Nanobody design against a NIPSNAP domain-containing protein

A methionine on one of the target's strands offers a binder two things at once: a greasy side chain to lean on and a backbone available for hydrogen bonding. The target is a NIPSNAP domain-containing protein from Pseudomonadota, possibly just one domain of it, and the binder is a nanobody. Every structure and binding outcome described here comes from computer prediction, with nothing measured.

Target sequence: MIIEQRTYTVKPGAVPAYLDFYMREAMEVQKRHLPNMIGYFSTEFGTLNQIIHMWGYADLDERARCRAELYADPAWQTAVKKLLEMIEVMESKILVPAPFSPIQ

Starting nanobody: QVQLQESGGGLVQPGGSLRLSCAASGTILAEHANGWYRQAPGKERELVASINEDDYRVYAESVEGRFTISRDNVKNTLYLQMNSLKPEDTAMYYCRDMSQPSWGQGTQVTVSS

Predicted starting complex, target first:
């Protein structure tokens, strides 16, 4: 399994609004198309105003297929416009589990 | 260091078209989400269009159907094709590599008769 970690820096103070909107309008449509939400977090200390979320895929081909389906969904296109209004910085990393990782 | 150079702005009449360009160095635009933003006098900067690393595009409702974002990965350049321009599109336009907080100088678009 590969893991995509996405890290968003949102506008100062926007974390509660981001998470509320995501839960109400975006989460179910995203999970309809993405196979494995590993976690969805916000920062408590350190670099503030960040959302960190992780998704598992079998490989990069599965990631590409699932994300194509996601972006073809009109409900996602509507939801992602609102999320992008709150996001200031977006980063993504593809992670490979170490042999001893409890997530494989 | 990331450098972004916007160009292609100008004065245009309502209904006209412009194409904005953003040449980037110190980053590979294709590896990140990129966006065009605009700021009109007295208003907050707003996202106009974005293209992510998977080439999926998202537009503000006020410009959907009129503006098209695109990216040339060979030239490392971001574009905004603006058609059917309206006076309310008058603003300073900025491009961004959305993996970084930095801003370019911007290019002015003015839509008036």
């Amino acid at each position: 399994m590969i893991i995509e970690q996405r890290t968003y820096t949102v506008k100062p103070g926007a974390v509660p609004a981001y998470l509320d909107f995501y839960m109400r309008e975006a989460m179910e449509v995203q999970k309809r198309h993405l196979p494995n939400m590993i976690g969805y977090f916000s920062t408590e200390f350190g670099t503030l105003n960040q959302i960190i979320h992780m998704w598992g895929y079998a490989d990069l081909d599965e990631r590409a297929r699932c994300r194509a389906e996601l972006y073809a969904d009109p409900a996602w296109q509507t939801a992602v416009k609102k999320l992008l209004e709150m996001i200031e910085v977006m980063e993504s990393k593809i992670l490979v589990p170490a042999p001893f990782s409890p997530i494989q | 260091q990331v450098q972004l150079q916007e160009s292609g702005g100008g004065l245009v009449q309502p209904g006209g078209s412009l194409r904005l360009s953003c040449a980037a160095s110190g980053t590979i635009l294709a590896e990140h989400a990129n966006g065009w933003y605009r700021q009109a006098p007295g208003k907050e900067r707003e996202l106009v269009a974005s293209i992510n690393e998977d080439d999926y595009r998202v537009y503000a409702e006020s410009v959907e159907g009129r503006f098209t974002i695109s990216r040339d990965n060979v030239k490392n350049t971001l574009y905004l094709q603006m058609n059917s321009l309206k006076p309310e599109d008058t603003a300073m336009y900025y491009c961004r590599d959305m993996s970084q907080p930095s801003w370019g100088q911007g290019t002015q678009v003015t839509v008036s008769s």

Numbering runs sequentially along each chain and follows no antibody scheme. That methionine is target Met90, and it meets Met98 of the nanobody's CDR3, while nanobody Arg96 hydrogen-bonds to the backbone of target Glu88. In CDR2, Glu53 and Asp54 pair with target arginines, and Tyr56 and Val58 rest against helical surface. From the framework, Leu47 touches target Leu84 and Glu64 forms a salt bridge with target Lys81.

All replacements are in the nanobody. Each design is built from and compared with the parent, the best design up to that point, which stays in place unless a successor is named.

1. What does p.Tyr59Leu/p.Arg96Ser, spanning CDR2 and CDR3, do? It leaves predicted binding about the same. Position 59 only grazes target Lys81 with either side chain. Serine gives up the hydrogen bond from Arg96 to the target's Glu88 backbone, so that bond appears dispensable in this combination.

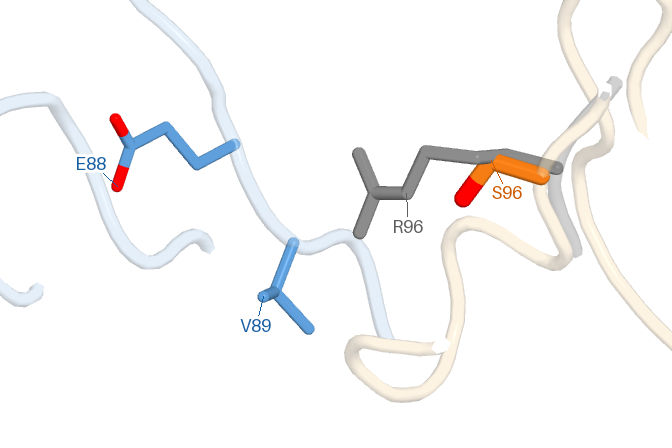
Close-up of p.Arg96Ser near Glu88 and Val89, with the old side chain gray, the new one orange and target residues blue. Each close-up shows one of several predicted models, with close polar atoms joined by dashes; some don't hold up in repeat predictions, and the text doesn't count them.

2. How does p.Glu53Tyr/p.Tyr59Leu/p.Gln100Ile, in CDR2 and CDR3, fare? It underperforms badly in silico, yielding no reliable pose. In the parent, Glu53 forms salt bridges with target Arg6 and Arg63, whereas Tyr59 and Gln100 hardly reach the target. Losing the acid is a plausible cause, though it is not tested alone.

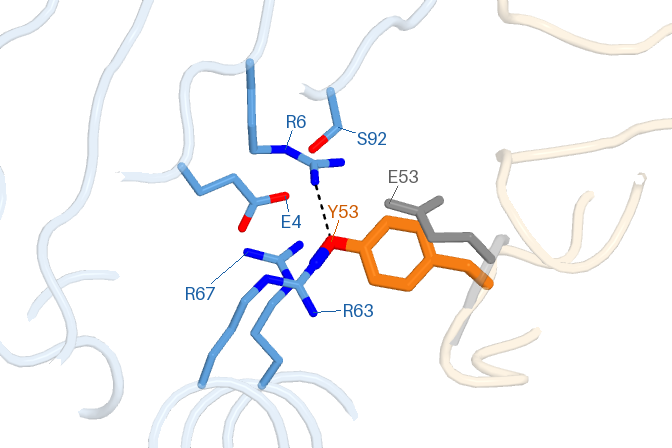
Close-up of p.Glu53Tyr with target Glu4, Arg6, Arg63, Arg67 and Ser92.

3. What follows from p.Ala30Ser in CDR1 with p.Met98Arg/p.Pro101Arg in CDR3? The computed effect is roughly neutral. Arg98 keeps methionine's contacts with target Met90 and adds hydrogen bonds to the backbone of target Leu84 and Ile87. Arg101 pairs with target Glu88 and leans on Val89, where proline only brushed Val89. Nanobody Ala33 also meets Met90, while position 30 makes no lasting contact. Extra contacts need not add up to a gain.

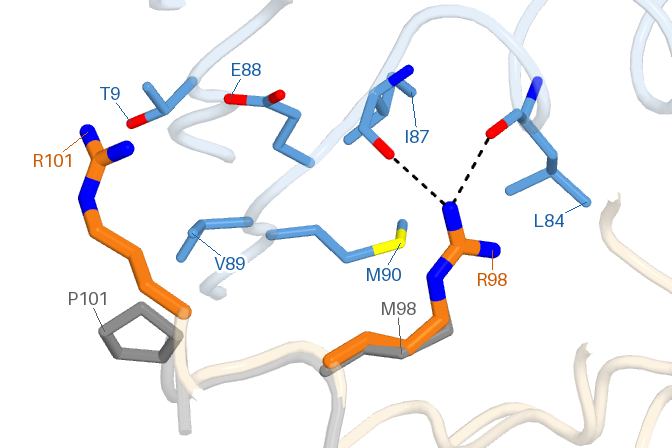
Close-up of p.Met98Arg/p.Pro101Arg with target Leu84, Ile87, Glu88, Val89 and Met90.

4. How does p.Val58Pro/p.Pro101Gln, in CDR2 and CDR3, compare? It is predicted to impair binding severely, and the nanobody cannot be placed with confidence. The parent's Val58 sits against target Val80, Lys81 and Leu84, while Pro101 is peripheral. A proline at 58 could distort the backbone at this patch, but the two replacements cannot be separated.

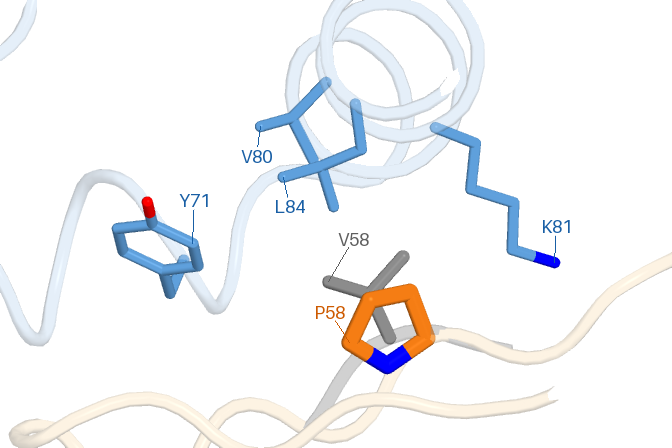
Close-up of p.Val58Pro with target Tyr71, Val80, Lys81 and Leu84.

5. What comes of p.Met98Arg/p.Ser99Gly, neighbors in CDR3? The pair is computed to be unfavorable. Arg98 again retains the Met90 contacts and reaches the target backbone at Leu84 and Ile87, and it now lies against Leu84 as well. Arg96 settles against target Glu88. Glycine loses only serine's faint touch on target Glu91, so the contacts offer little explanation.

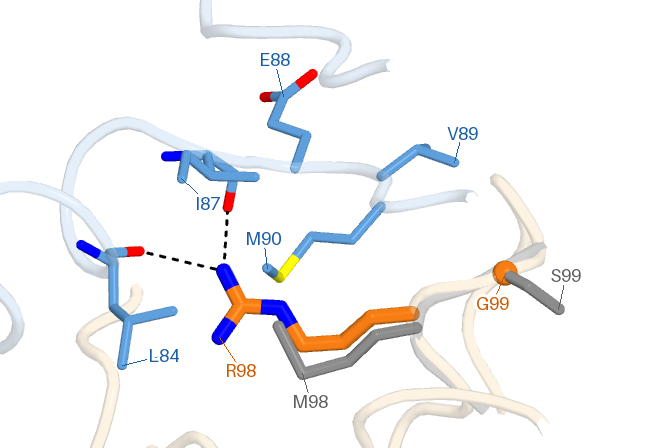
Close-up of p.Met98Arg/p.Ser99Gly with target Leu84, Ile87, Glu88, Val89 and Met90.

6. What is the effect of p.Ser50Pro/p.Asn52Lys/p.Tyr56Phe, all in CDR2? The design falls far below the parent in silico, with no trustworthy pose. Phenylalanine lacks the hydroxyl Tyr56 can offer to the target's Ala68 backbone. Lysine brings positive charge to a position near target Arg67, and proline may strain the backbone where Ser50 skims target Leu84. Any of these could contribute.

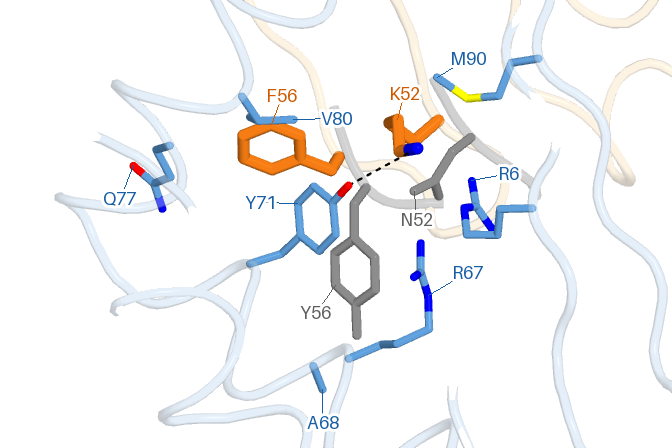
Close-up of p.Tyr56Phe/p.Asn52Lys with target Arg6, Arg67, Ala68 and Tyr71.

7. And p.Ser99Gly by itself? It is predicted to impair binding. Both residues merely brush target Val89 and Met90, and new contacts even appear, from Arg96 to target Glu88 and from Met98 to target Ile87. Glycine may make CDR3 too flexible, which could also account for design 5.

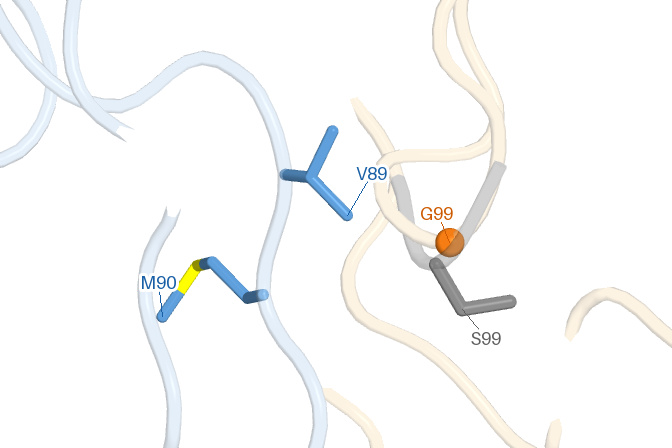
Close-up of p.Ser99Gly with target Val89 and Met90.

8. What does p.Val58Phe do in CDR2? This replacement underperforms in silico. The ring keeps valine's contacts with target Val80 and Leu84 and reaches Tyr71, but lets go of Lys81. Nearby, nanobody Tyr56 loses its contact with target Arg67. The larger side chain seems to disturb the fit around it.

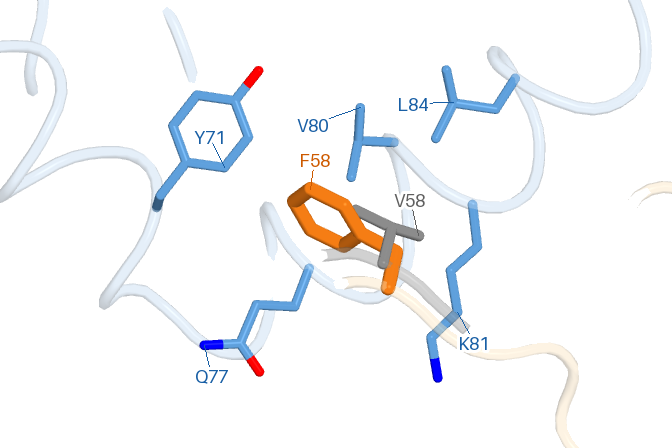
Close-up of p.Val58Phe with target Tyr71, Val80, Lys81 and Leu84.

9. How does p.Met98Ser/p.Pro101Ile, within CDR3, turn out? It is computed to be highly unfavorable, and no dependable pose emerges. Serine is probably too short to cover target Met90 as Met98 does. Replacing Pro101, which only skims target Val89, may also alter the loop's shape.

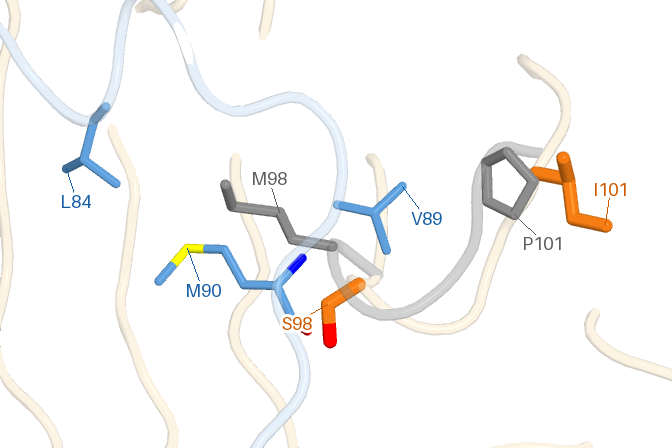
Close-up of p.Met98Ser/p.Pro101Ile overlaid on the parent's pose, with target Leu84, Val89 and Met90.

10. What about p.Ile28Thr in CDR1? It outperforms the parent in silico and becomes the new parent. Neither residue makes lasting contact with the target, so the interface does not explain the gain. A smaller, more polar side chain may suit the loop itself.

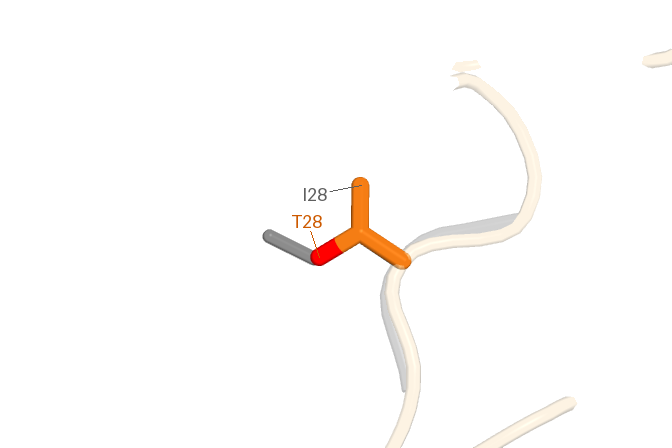
Close-up of p.Ile28Thr, with no target residue near enough to draw.

11. What happens with p.Glu53Tyr/p.Tyr56Met in CDR2? Predicted binding is greatly impaired. Tyr53 rests on target Ser92 and forfeits the salt bridges to Arg6 and Arg63. Met56 keeps target Ala68 and Tyr71 but loses Arg67 and the hydrogen bond to Ala68. New contacts from nanobody Arg57, Arg96 and Met98 do not compensate. Both designs carrying Tyr53 fare very poorly, suggesting a need for the acid, although neither isolates it.

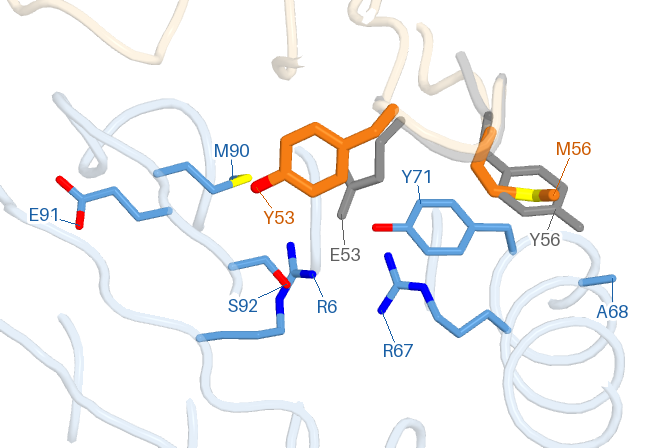
Close-up of p.Glu53Tyr/p.Tyr56Met with target Arg6, Arg67, Ala68, Tyr71 and Ser92.

12. How does p.Asp54Thr fare in CDR2? It is computed to be unfavorable. Aspartate's salt bridges with target Arg63 and Arg67 give way to simple contact with Arg67. Nanobody Glu53 switches from Arg6 to Arg67, Tyr56 picks up target Gln77, and Leu47 parts from target Leu84. One acid apparently cannot serve this arginine cluster as well as two.

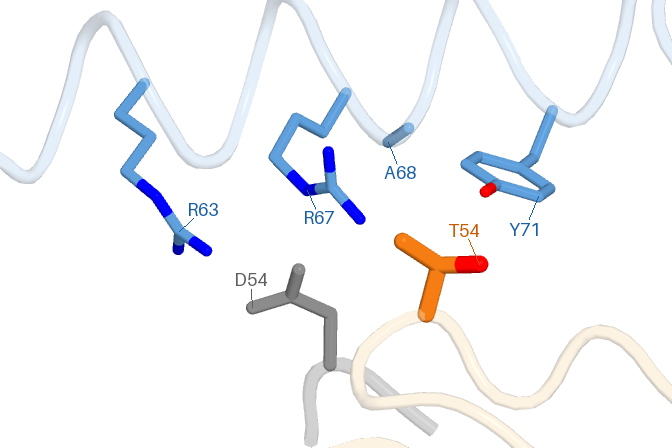
Close-up of p.Asp54Thr with target Arg63, Arg67, Ala68 and Tyr71.

13. What does p.Gln100Gly do in CDR3? The design underperforms in silico. Glutamine only grazes target Val89, and glycine grazes Val89 and Glu88, so the contacts say little. As at position 99, added flexibility is a possible cost.

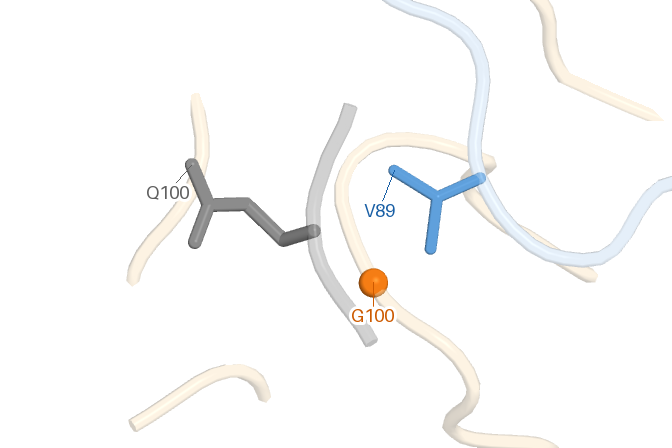
Close-up of p.Gln100Gly with target Val89.

14. What results from p.Ser50Thr/p.Tyr56Leu in CDR2 with p.Met98Arg in CDR3? The combination is predicted to improve binding greatly, and it becomes the parent. Leu56 covers target Arg67, Ala68 and Tyr71 without tyrosine's hydrogen bond, and Thr50, like serine, only skims target Leu84. Arg98 keeps the Met90 contacts and bonds to the target's Leu84 and Ile87 backbone. Nanobody Val58 now reaches Tyr71, and Arg57 gains a backbone hydrogen bond to target Gln77. CDR2 may be seated better, but no single replacement can take the credit, and Arg98 also appeared in designs 3 and 5 without a gain.

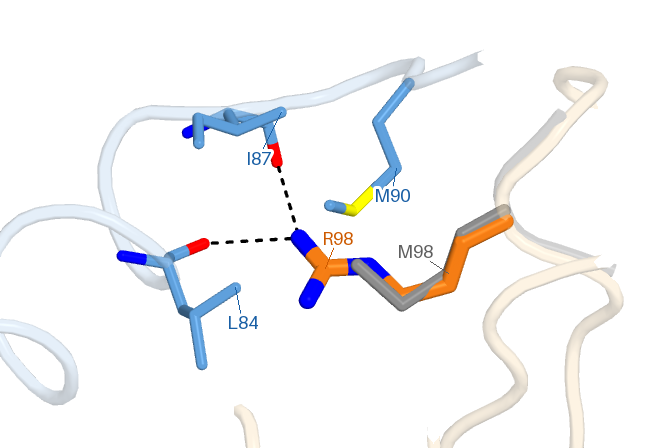
Close-up of p.Met98Arg with target Leu84, Ile87 and Met90.

15. How does p.Glu53Asp/p.Leu56Tyr/p.Arg98Lys, across CDR2 and CDR3, compare? It is predicted to impair binding. The shorter Asp53 loses the salt bridges and scarcely reaches target Arg63. Lys98 holds target Ile87 and Met90 but drops the bond to Leu84. Tyr56 regains its bond to target Ala68, while the contacts recently gained by Arg57 and Val58 disappear. Keeping the same charges evidently does not preserve the geometry, though the cause remains shared or uncertain.

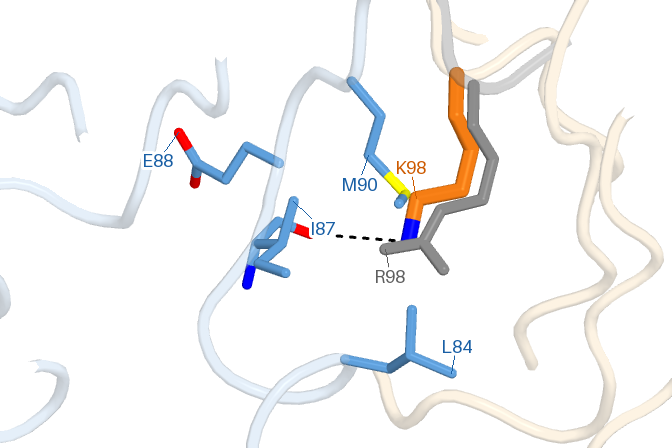
Close-up of p.Arg98Lys with target Leu84, Ile87, Glu88 and Met90.

16. What is the effect of p.Arg96Leu in CDR3? It is computed to be strongly unfavorable. Leucine loses the bond to the target's Glu88 backbone and finds no steady partner. Farther off, the salt bridges from Glu53 to target Arg63 and from Glu64 to target Lys81 break, while Tyr59 gains a backbone hydrogen bond to Lys81. Serine was tolerated in design 1, on another parent, so the cost may lie in leucine's hydrophobic bulk or a shifted pose more than in the missing bond.

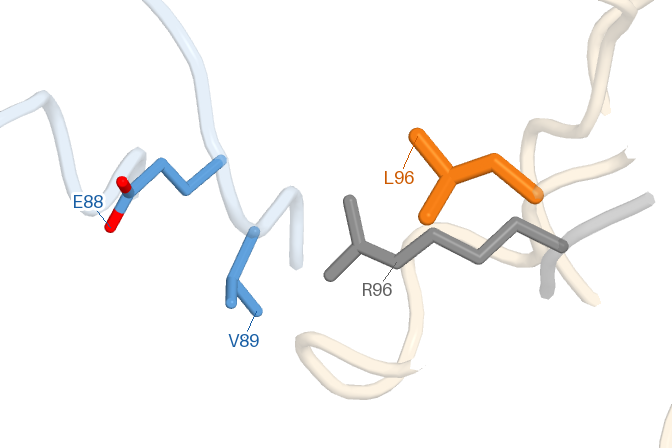
Close-up of p.Arg96Leu with target Glu88 and Val89.

17. What does p.Val58Asp do in CDR2? It underperforms by a wide margin in silico, leaving the pose unresolved. The parent's valine nestles among target Tyr71, Val80, Lys81 and Leu84. Burying a carboxylate on this largely nonpolar patch is probably costly, even with a lysine close by.

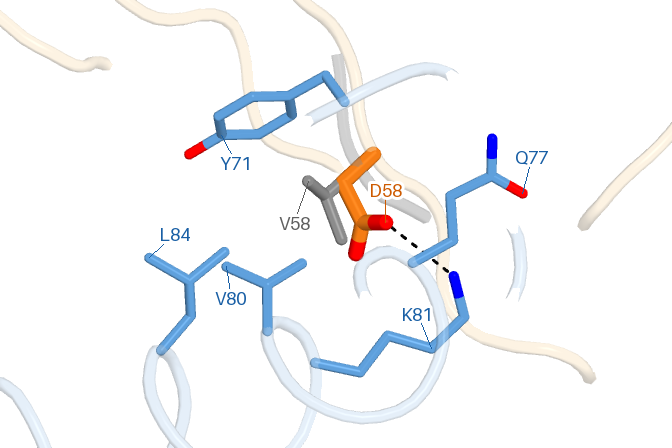
Close-up of p.Val58Asp with target Tyr71, Val80, Lys81 and Leu84.

18. How does p.Thr50Glu/p.Arg57Tyr, in CDR2, turn out? Predicted binding is essentially unchanged. Glu50 lies against target Leu84, which threonine only skimmed, and Tyr57 keeps the backbone hydrogen bond to target Gln77. Nanobody Tyr59, Arg96 and Pro101 gain contacts with target Lys81, Ile87 and Val89 respectively, while Glu64 loses its salt bridge to Lys81. Gains and losses may offset each other.

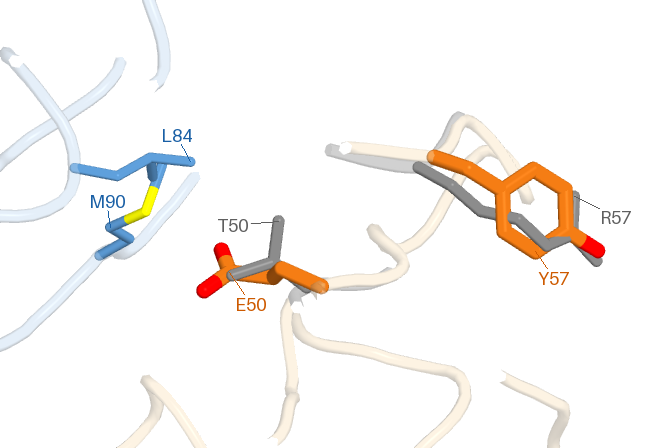
Close-up of p.Arg57Tyr/p.Thr50Glu with target Leu84 and Met90.

19. What follows from p.Ala33Asp in CDR1 with p.Arg57Thr in CDR2? The pair is computed to be favorable and is carried forward. Asp33 touches target Met90 as alanine does, and Thr57 retains the backbone bond to target Gln77. Arg98 actually loses its bond to target Leu84 and its packing against Met90, so contacts do not explain the gain. A more negative nanobody might suit the target's arginines, but neither replacement is tested alone.

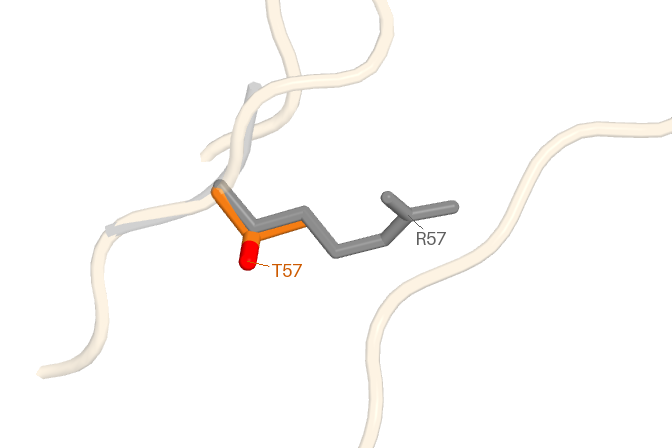
Close-up of p.Arg57Thr, with no target residue near enough to draw.

Design 19 is the best overall. It carries p.Ile28Thr/p.Ala33Asp/p.Ser50Thr/p.Tyr56Leu/p.Arg57Thr/p.Met98Arg, far outperforms the starting nanobody in silico, and has a confidently predicted interface.

Final nanobody: QVQLQESGGGLVQPGGSLRLSCAASGTTLAEHDNGWYRQAPGKERELVATINEDDLTVYAESVEGRFTISRDNVKNTLYLQMNSLKPEDTAMYYCRDRSQPSWGQGTQVTVSS

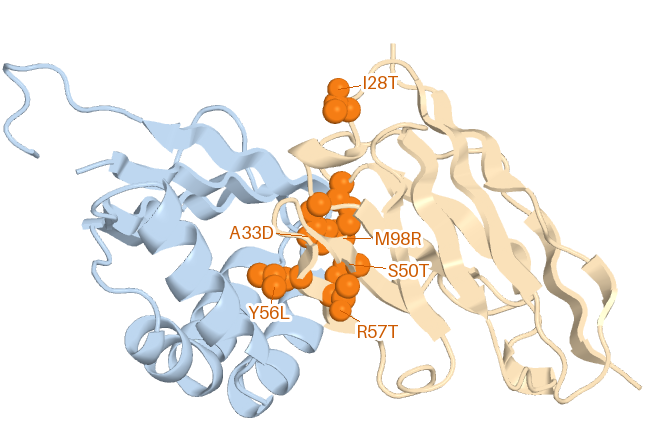
The whole final complex, with the target pale blue, the nanobody pale orange and side chains that differ from the start as orange spheres.

What does this target want from a binder? Facing its Arg6, Arg63 and Arg67, the predictions favor two acids: glutamate at nanobody position 53, despite the nearby target Glu4, and aspartate at 54. On the helical surface from target Ala68 to Leu84, they favor modest nonpolar side chains, with valine at 58 and, in the best combination, leucine at 56. Framework Leu47 and Glu64 flank this patch at target Leu84 and Lys81. Position 57 bonds to target Gln77 through backbone and accepts varied side chains.

Along the target's Ile87 to Met90, the favored designs keep a long side chain at nanobody position 98, whose backbone pairs with Met90. Arginine there also reaches the Ile87 backbone, while Arg96 reaches that of Glu88 and Asp33 rests against Met90. Threonine at 28 helps predicted binding without any steady contact.

The predictions argue against aspartate or phenylalanine at 58, threonine at 54, leucine at 96 and glycine at 99 or 100. With less certainty, because they appear only in combinations, they also disfavor tyrosine or aspartate at 53, serine at 98 and proline at 50 or 58.